# Designing a minibinder against a bacterial DUF3859 domain-containing protein

Target: MAKAKAQVEIKSYGIYNLWDKDDKKLPKVQKFTSQVPAEVDIEFGFIVNIKKAKGQKIRYCVYHPNIPDKKGNVMPPFDGEEYIRNNNWDFYLGDTIWLPIEDKVGEWRMTIEIDGVEIASKTFDVNLPELDGEIGFWKRRGF

Starting binder, 81 residues: SDAAIEALLERGENAEDDDELFAAVKAFLDIATDGSPEVRRILKAFLELVEETGGPSSSAQHTVYRRLRVRLHKEGLLNNQ

Backbone model:
């Protein structure tokens, strides 16, 4: 019998508490949303569960908006690879927003592939907070 | 040790390019696991140096910058963002 196909489910997405990749625990979701405020240190992304694929390799990509390097060249997507560690595996893919805020505004597409086939993706819209007349809305606006 | 983490700060302060600075930050983060006053002072010094570069310019630099900011939050040095 050919090996079983990976079974993939998005468990959560949106805004998370800050994540220290050196911790053994995944971040906790704070709000399910694809609308992300453009505020420094906002953590956003998604957690995927992958079953029946131990030993296979994922390739992940974070397609950011036109974020330049210091020379003004648009940086390539942020990417990496991981081996699936067991047959019921949870993986967080996400990022945080840093200064300057303006070049983080726009569409962020996060993808996970096995053998060149996309198995999961999420798209986020990072938007500048709008000031309203009654209260300061800036970095505290959620979507 | 305090001598080791001070040497890493000096290495970052004397870096000739951004990759050398970010490498010093990474090395510091890898060994400075406590919240001592000296570690906290060096964390803030590195943040200032890194932000003076205009921020990360590569995926590798981005990873280090993200780690640095998360660590500063854990130490309470960036509260009220």
């Amino acid at each position: 019998m050919a090996k079983a196909k990976a079974q993939v489910e998005i468990k959560s997405y949106g805004i998370y508490n800050l994540w220290d990749k050196d911790d053994k625990k995944l971040p906790k979701v704070q709000k399910f949303t694809s609308q992300v405020p453009a505020e420094v240190d906002i953590e956003f992304g998604f957690i995927v569960n992958i079953k029946k694929a131990k030993g296979q390799k994922i390739r992940y990509c974070v397609y950011h908006p036109n974020i330049p390097d210091k020379k003004g060249n648009v940086m390539p997507p942020f990417d990496g690879e991981e081996y699936i560690r067991n047959n019921n595996w949870d993986f967080y893919l996400g990022d945080t927003i840093w200064l300057p805020i303006e070049d983080k505004v726009g569409e962020w597409r996060m993808t996970i592939e096995i053998d060149g086939v996309e198995i999961a993706s999420k798209t986020f819209d990072v938007n500048l907070p709008e000031l309203d007349g009654e209260i300061g809305f800036w970095k505290r606006r959620g979507f | 040790s305090d001598a080791a983490i001070e040497a890493l700060l000096e290495r970052g302060e004397n870096a000739e390019d951004d990759d050398e600075l970010f490498a010093a930050v990474k090395a510091f983060l890898d060994i400075a696991t406590d919240g001592s006053p000296e570690v906290r002072r060096i964390l803030k010094a590195f943040l200032e140096l890194v932000e003076e570069t205009g921020g990360p310019s590569s995926s590798a630099q981005h990873t280090v910058y993200r780690r640095l900011r998360v660590r500063l939050h854990k130490e309470g040095l960036l509260n009220n963002q």

The site combines acidic residues, including the target's Asp20, Asp41, Glu43 and Asp95, with nonpolar side chains such as Leu18, Phe78 and Trp98, and a loop bearing Lys70. The binder meets it mainly through helix 4 and the preceding loop. All structures and binding changes here are a computer model's predictions, not observations.

Each step mutates the binder and is compared with the parent, the best design so far.

## Helix 4 and its supporting helices

Step 1 introduces V50L and T53D in helix 3, and the predicted effect is positive. Thr53 only grazes the target's Lys70, whereas Asp53 forms a salt bridge with it and a hydrogen bond through the binder's backbone. Position 50 has no lasting target contact as Val or Leu. The new charge pair is a plausible cause, though neither mutation is tested alone. Both are carried forward.

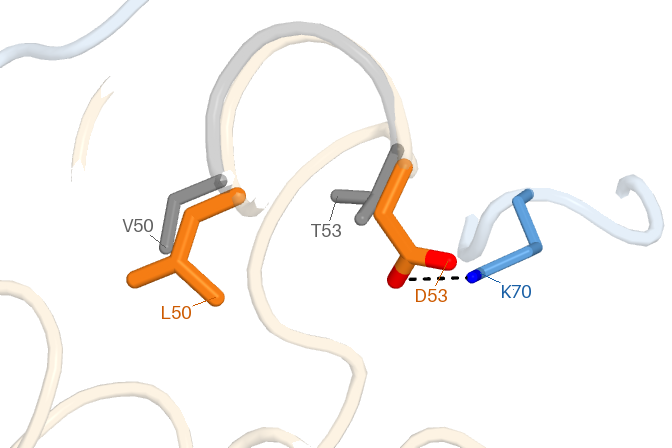
T53D and V50L with the target's Lys70; close-ups show old side chains in gray, new ones in orange and target residues in blue. Throughout, dashed lines are the polar contacts of just the one model drawn; the text goes by what most predictions agree on, which may be fewer bonds.

Step 2 combines H62I, T63Y and R66H in helix 4, with a strongly negative predicted effect. In the parent, His62 rests against the target's Phe78 and Trp98 and hydrogen-bonds to Asp95. Arg66 pairs with the target's Glu43 and Asp95 and bonds to the Gly94 backbone, while Thr63 just brushes Lys21. The variant cannot be placed reliably on the target, perhaps because isoleucine cannot hydrogen-bond and histidine lacks arginine's reach and dependable charge. The parent stays.

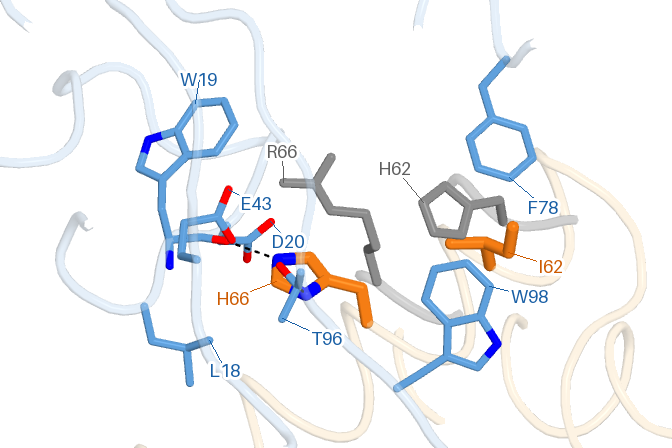
R66H and H62I among target residues including Glu43, Phe78 and Trp98.

For F22Y, in step 3, the predicted effect is positive. Neither side chain at this helix 2 position touches the target consistently, so contacts do not explain the gain. Tyr22 joins the parent.

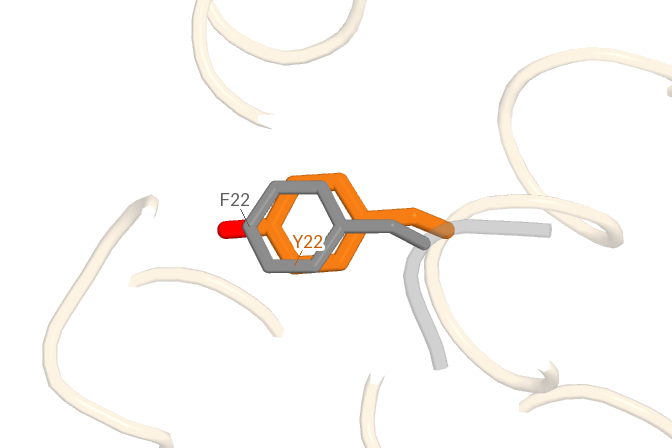
F22Y, with no target residue near enough to draw.

## The loop before helix 4 and the helix's two ends

Step 4 makes P56F, and the predicted effect is neutral. In this loop, Pro56 lies against the target's Trp98. Phenylalanine keeps that contact and reaches Met75, but the binder's Val70 loses touch with the target's Leu18. The extra nonpolar surface brings no net benefit, and proline remains.

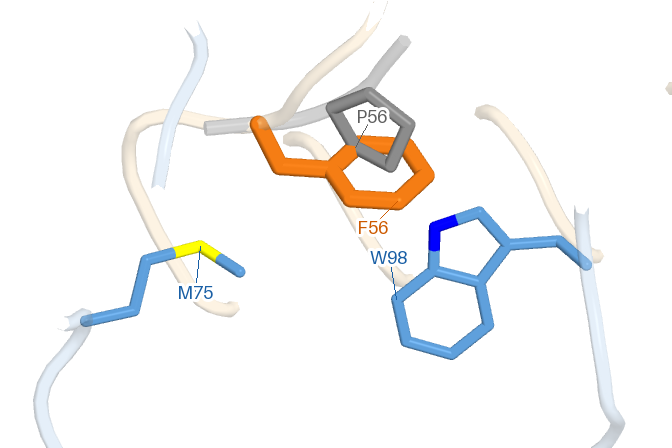
P56F beside the target's Met75 and Trp98.

D53P and K74R follow in step 5, where the predicted effect is strongly negative. Pro53 gives up the salt bridge to the target's Lys70 and may distort helix 3. In helix 4, Lys74 packs and pairs with the target's Asp20, whereas Arg74 pairs with Asp23. The binder shifts, and its Val70 leaves the target's Trp19. Either mutation could be responsible, and both are dropped.

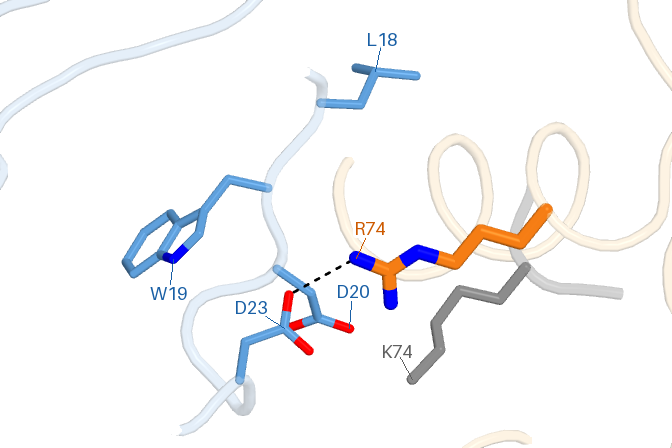
K74R near the target's Leu18, Trp19, Asp20 and Asp23.

The predicted effect of S58Y, in step 6, is strongly negative. The loop's Ser58 only skims the target's Met75 and Phe78, yet tyrosine leaves the binding pose uncertain. A large ring may not fit here, or the loop may depend on serine for its shape. Ser58 is retained.

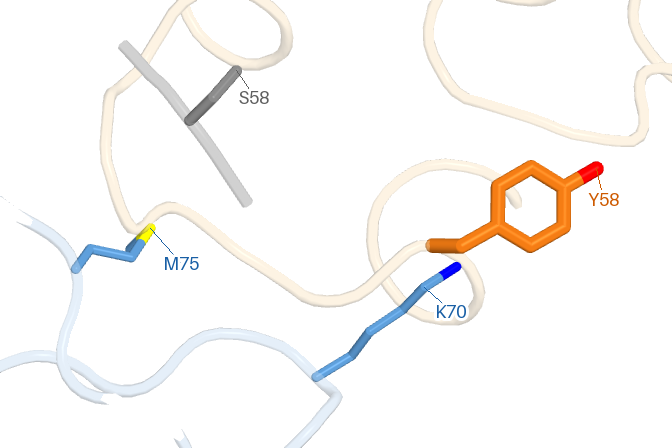
S58Y, laid onto the parent's pose, near the target's Lys70 and Met75.

Step 7 tests H62G alone, with a strongly negative predicted effect. His62 packs against the target's Phe78, Asp95 and Trp98 while hydrogen-bonding to Asp95. Glycine offers no side chain for either job and also tends to weaken helices, and no dependable pose emerges. Histidine stays, its polar ring apparently well matched to this aromatic and acidic patch.

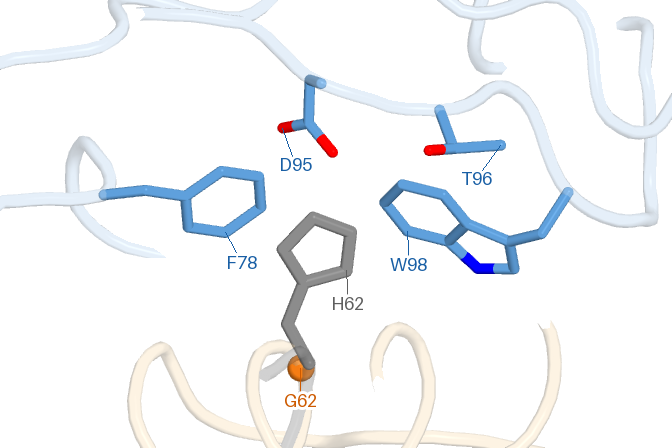
H62G facing the target's Phe78, Asp95, Thr96 and Trp98.

In step 8, S58G accompanies Q81D, and the predicted effect is strongly negative. Ser58 has only glancing contacts and the terminal Gln81 no persistent ones, so lost contacts hardly explain why the pose becomes unreliable. Glycine may loosen the loop, or aspartate may be unwelcome near an acidic surface. Neither is kept.

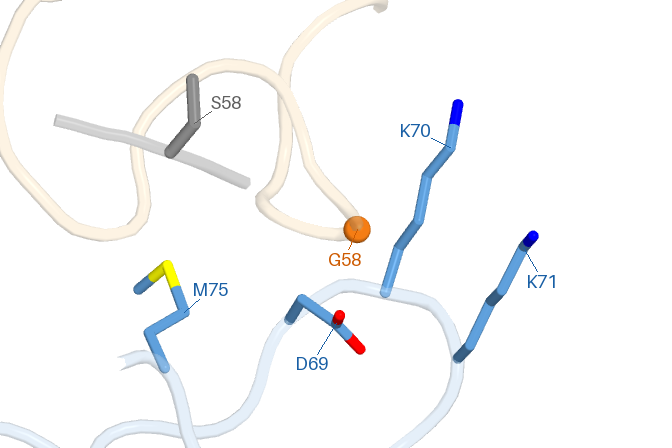
S58G, laid onto the parent's pose, near the target's Asp69, Lys70, Lys71 and Met75.

Step 9 brings together S57W, S59A and N80D; the predicted effect is negative. Trp57 presses against the target's Asp69 and Lys70, which serine only brushes. At the start of helix 4, Ala59 still meets the target's Phe78 but loses serine's hydrogen bond to the Asp79 backbone. In the tail, Asn80 has no stable contact, while Asp80 puts a negative charge near the target's Asp41. Repulsion and the lost bond may outweigh the added packing. The parent is unchanged.

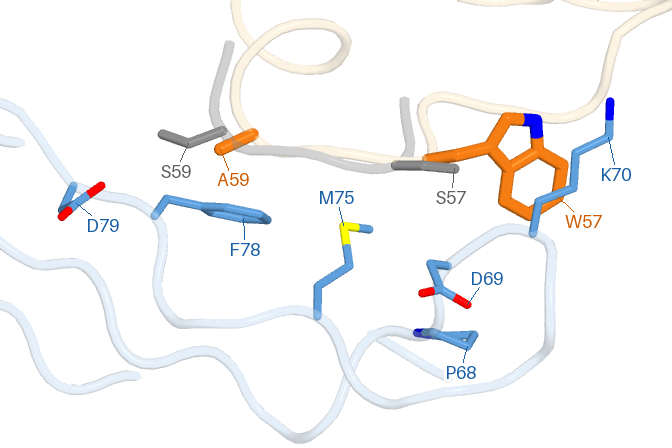
S57W and S59A with target residues including Asp69, Lys70, Phe78 and Asp79.

## Along helix 4 and its flanking loops

For R66T, H73K and L78Y, in step 10, the predicted effect is strongly negative. The parent's Arg66 bridges the target's Glu43 and Asp95, its His73 lies against Leu18 and Asp41 and hydrogen-bonds to the latter, and its tail residue Leu78 grazes Asp41. The variant has no trustworthy pose and is discarded. Short, uncharged threonine cannot replace arginine's salt bridges, but the blame cannot be assigned to it alone.

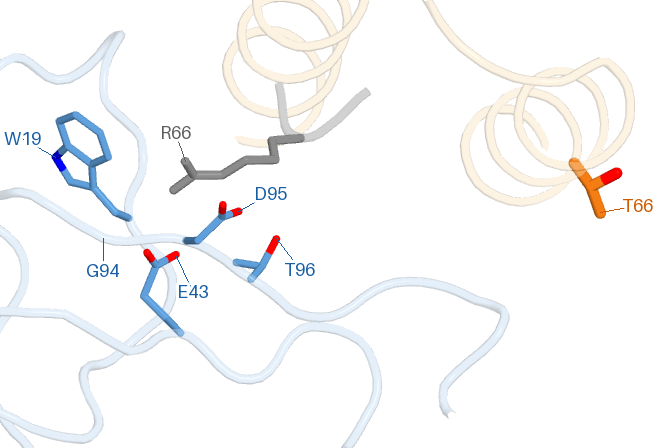
R66T, laid onto the parent's pose, near the target's Trp19, Glu43, Gly94, Asp95 and Thr96.

Step 11 makes S59F, R66K and V70I, giving a negative predicted effect. Phe59 packs on the target's Phe78 and Asp79 but forfeits serine's hydrogen bond. Lys66 keeps the bridge to the target's Glu43 and touches Thr96, yet loses Asp95 and Gly94, suggesting that charge alone does not replace arginine's branched, hydrogen-bonding tip. Ile70 retains the target's Leu18 and Asp20 but not Trp19, and the binder's Lys74 loses its bridge to Asp20. The set is not adopted.

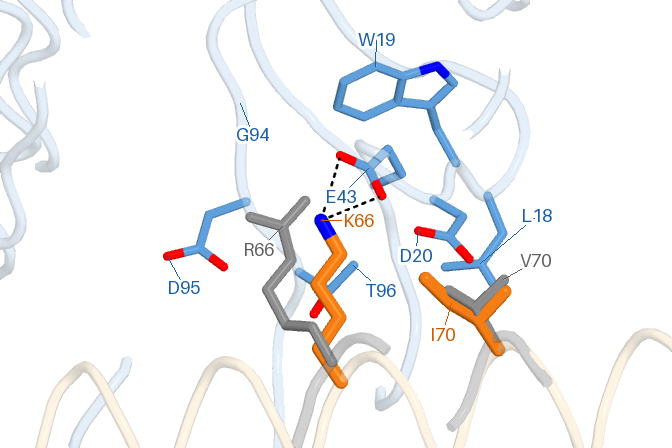
R66K and V70I with target residues including Leu18, Trp19, Asp20, Glu43 and Asp95.

With S58L, in step 12, the predicted effect is negative. Leucine skims the target's Met75, as serine does, but no longer reaches Phe78. Since both larger and smaller replacements have fared poorly, serine may serve the loop's shape more than direct contact, and it stays.

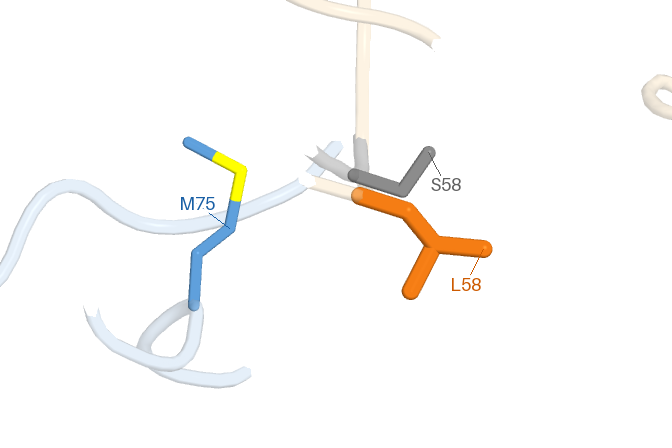
S58L beside the target's Met75.

Y65I, in step 13, has a negative predicted effect. Tyr65 in helix 4 leans on the target's Trp98, whereas isoleucine makes no lasting contact, and the binder's Lys74 again loses its bridge to the target's Asp20. The longer aromatic side chain seems needed to reach the tryptophan, so tyrosine remains.

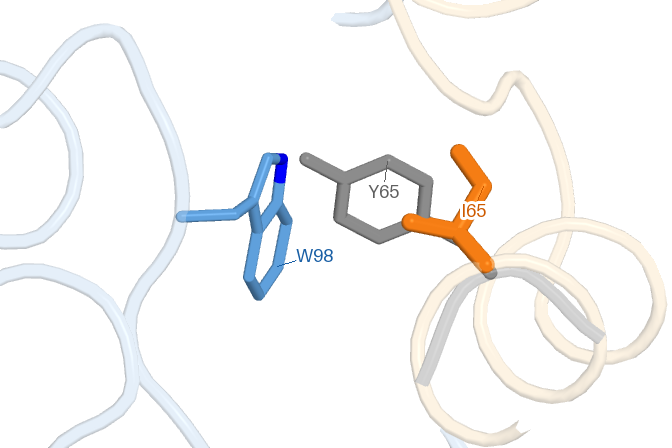
Y65I opposite the target's Trp98.

Step 14 tries L78F, whose predicted effect is neutral. Both side chains merely graze the target's Asp41, consistent with a peripheral position. Leucine is kept.

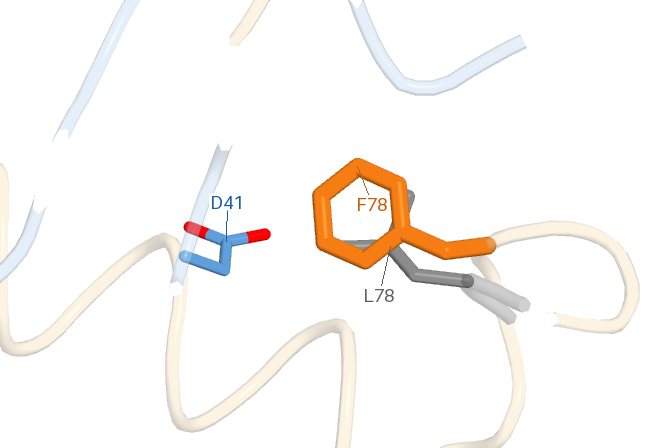
L78F near the target's Asp41.

Step 15 combines G12A, E38V and S59Y, and the predicted effect is positive. Positions 12 and 38, in helices 1 and 3, have no steady target contact before or after, though alanine may stabilize its helix. Tyr59 trades serine's hydrogen bond for packing against the target's Asp79 as well as Phe78. The binder's Ser57 also settles against the target's Asp69 and bonds to the Lys70 backbone. Similar contacts arose with Phe59 in step 11, amid different mutations, so the ring cannot take sole credit. All three enter the parent.

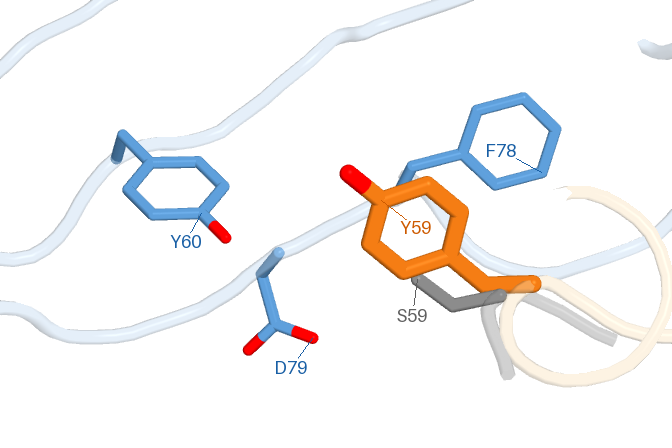
S59Y with the target's Tyr60, Phe78 and Asp79.

Step 16 pairs D53H with H62N, for a strongly negative predicted effect. His53 loses the salt bridge and hydrogen bond to the target's Lys70. Asn62 preserves the bond to the target's Asp95 and contact with Trp98, but loses Phe78. The binder's Lys74 also stops pairing with the target's Asp20. Lost charge pairing and ring packing may both contribute, and the parent stands.

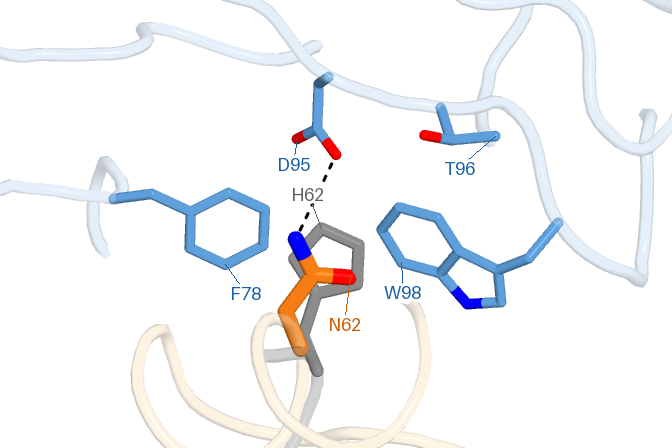
H62N facing the target's Phe78, Asp95, Thr96 and Trp98.

## What the target wants from a binder

The best design comes from step 15 and carries G12A, F22Y, E38V, V50L, T53D and S59Y. Its predicted binding is much better than the starting design's, and its interface is modelled with confidence.

Final sequence: SDAAIEALLERAENAEDDDELYAAVKAFLDIATDGSPVVRRILKAFLELLEEDGGPSSYAQHTVYRRLRVRLHKEGLLNNQ

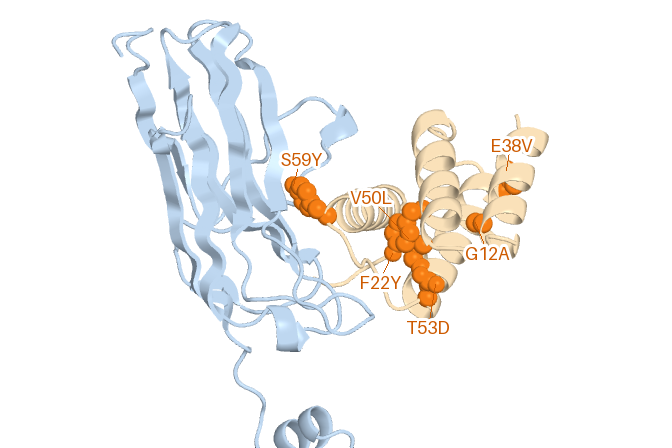
The final complex, with the target pale blue, the binder pale orange and side chains that differ from the start as orange spheres.

The predictions favor a helix 4 that presents rings to the target's aromatic patch: His62 between Phe78 and Trp98, hydrogen-bonded to Asp95, and Tyr65 against Trp98. Single mutations support both, while the evidence for the binder's Tyr59 is less direct.

They also favor complementary charges. The binder's Arg66 meets the target's Glu43, Arg67 meets Asp22, Arg69 meets Asp41, and Lys74 meets Asp20 and Asp23. In return, the binder's Asp18 and Asp53 pair with the target's Lys70. Compact Val70 fits against the target's Leu18, Trp19 and Asp20, and His73 hydrogen-bonds to Asp41. These preferences rest on modelled contacts or combined mutations.

The predictions argue against replacing the binder's Ser58 or removing the rings at 62 and 65 and, less directly, against giving up Asp53 or Arg66 or placing an acid near the target's Asp41. Extra bulk at binder positions 56 and 78 brings no predicted gain, whereas Tyr22 shows that a position away from the interface can matter.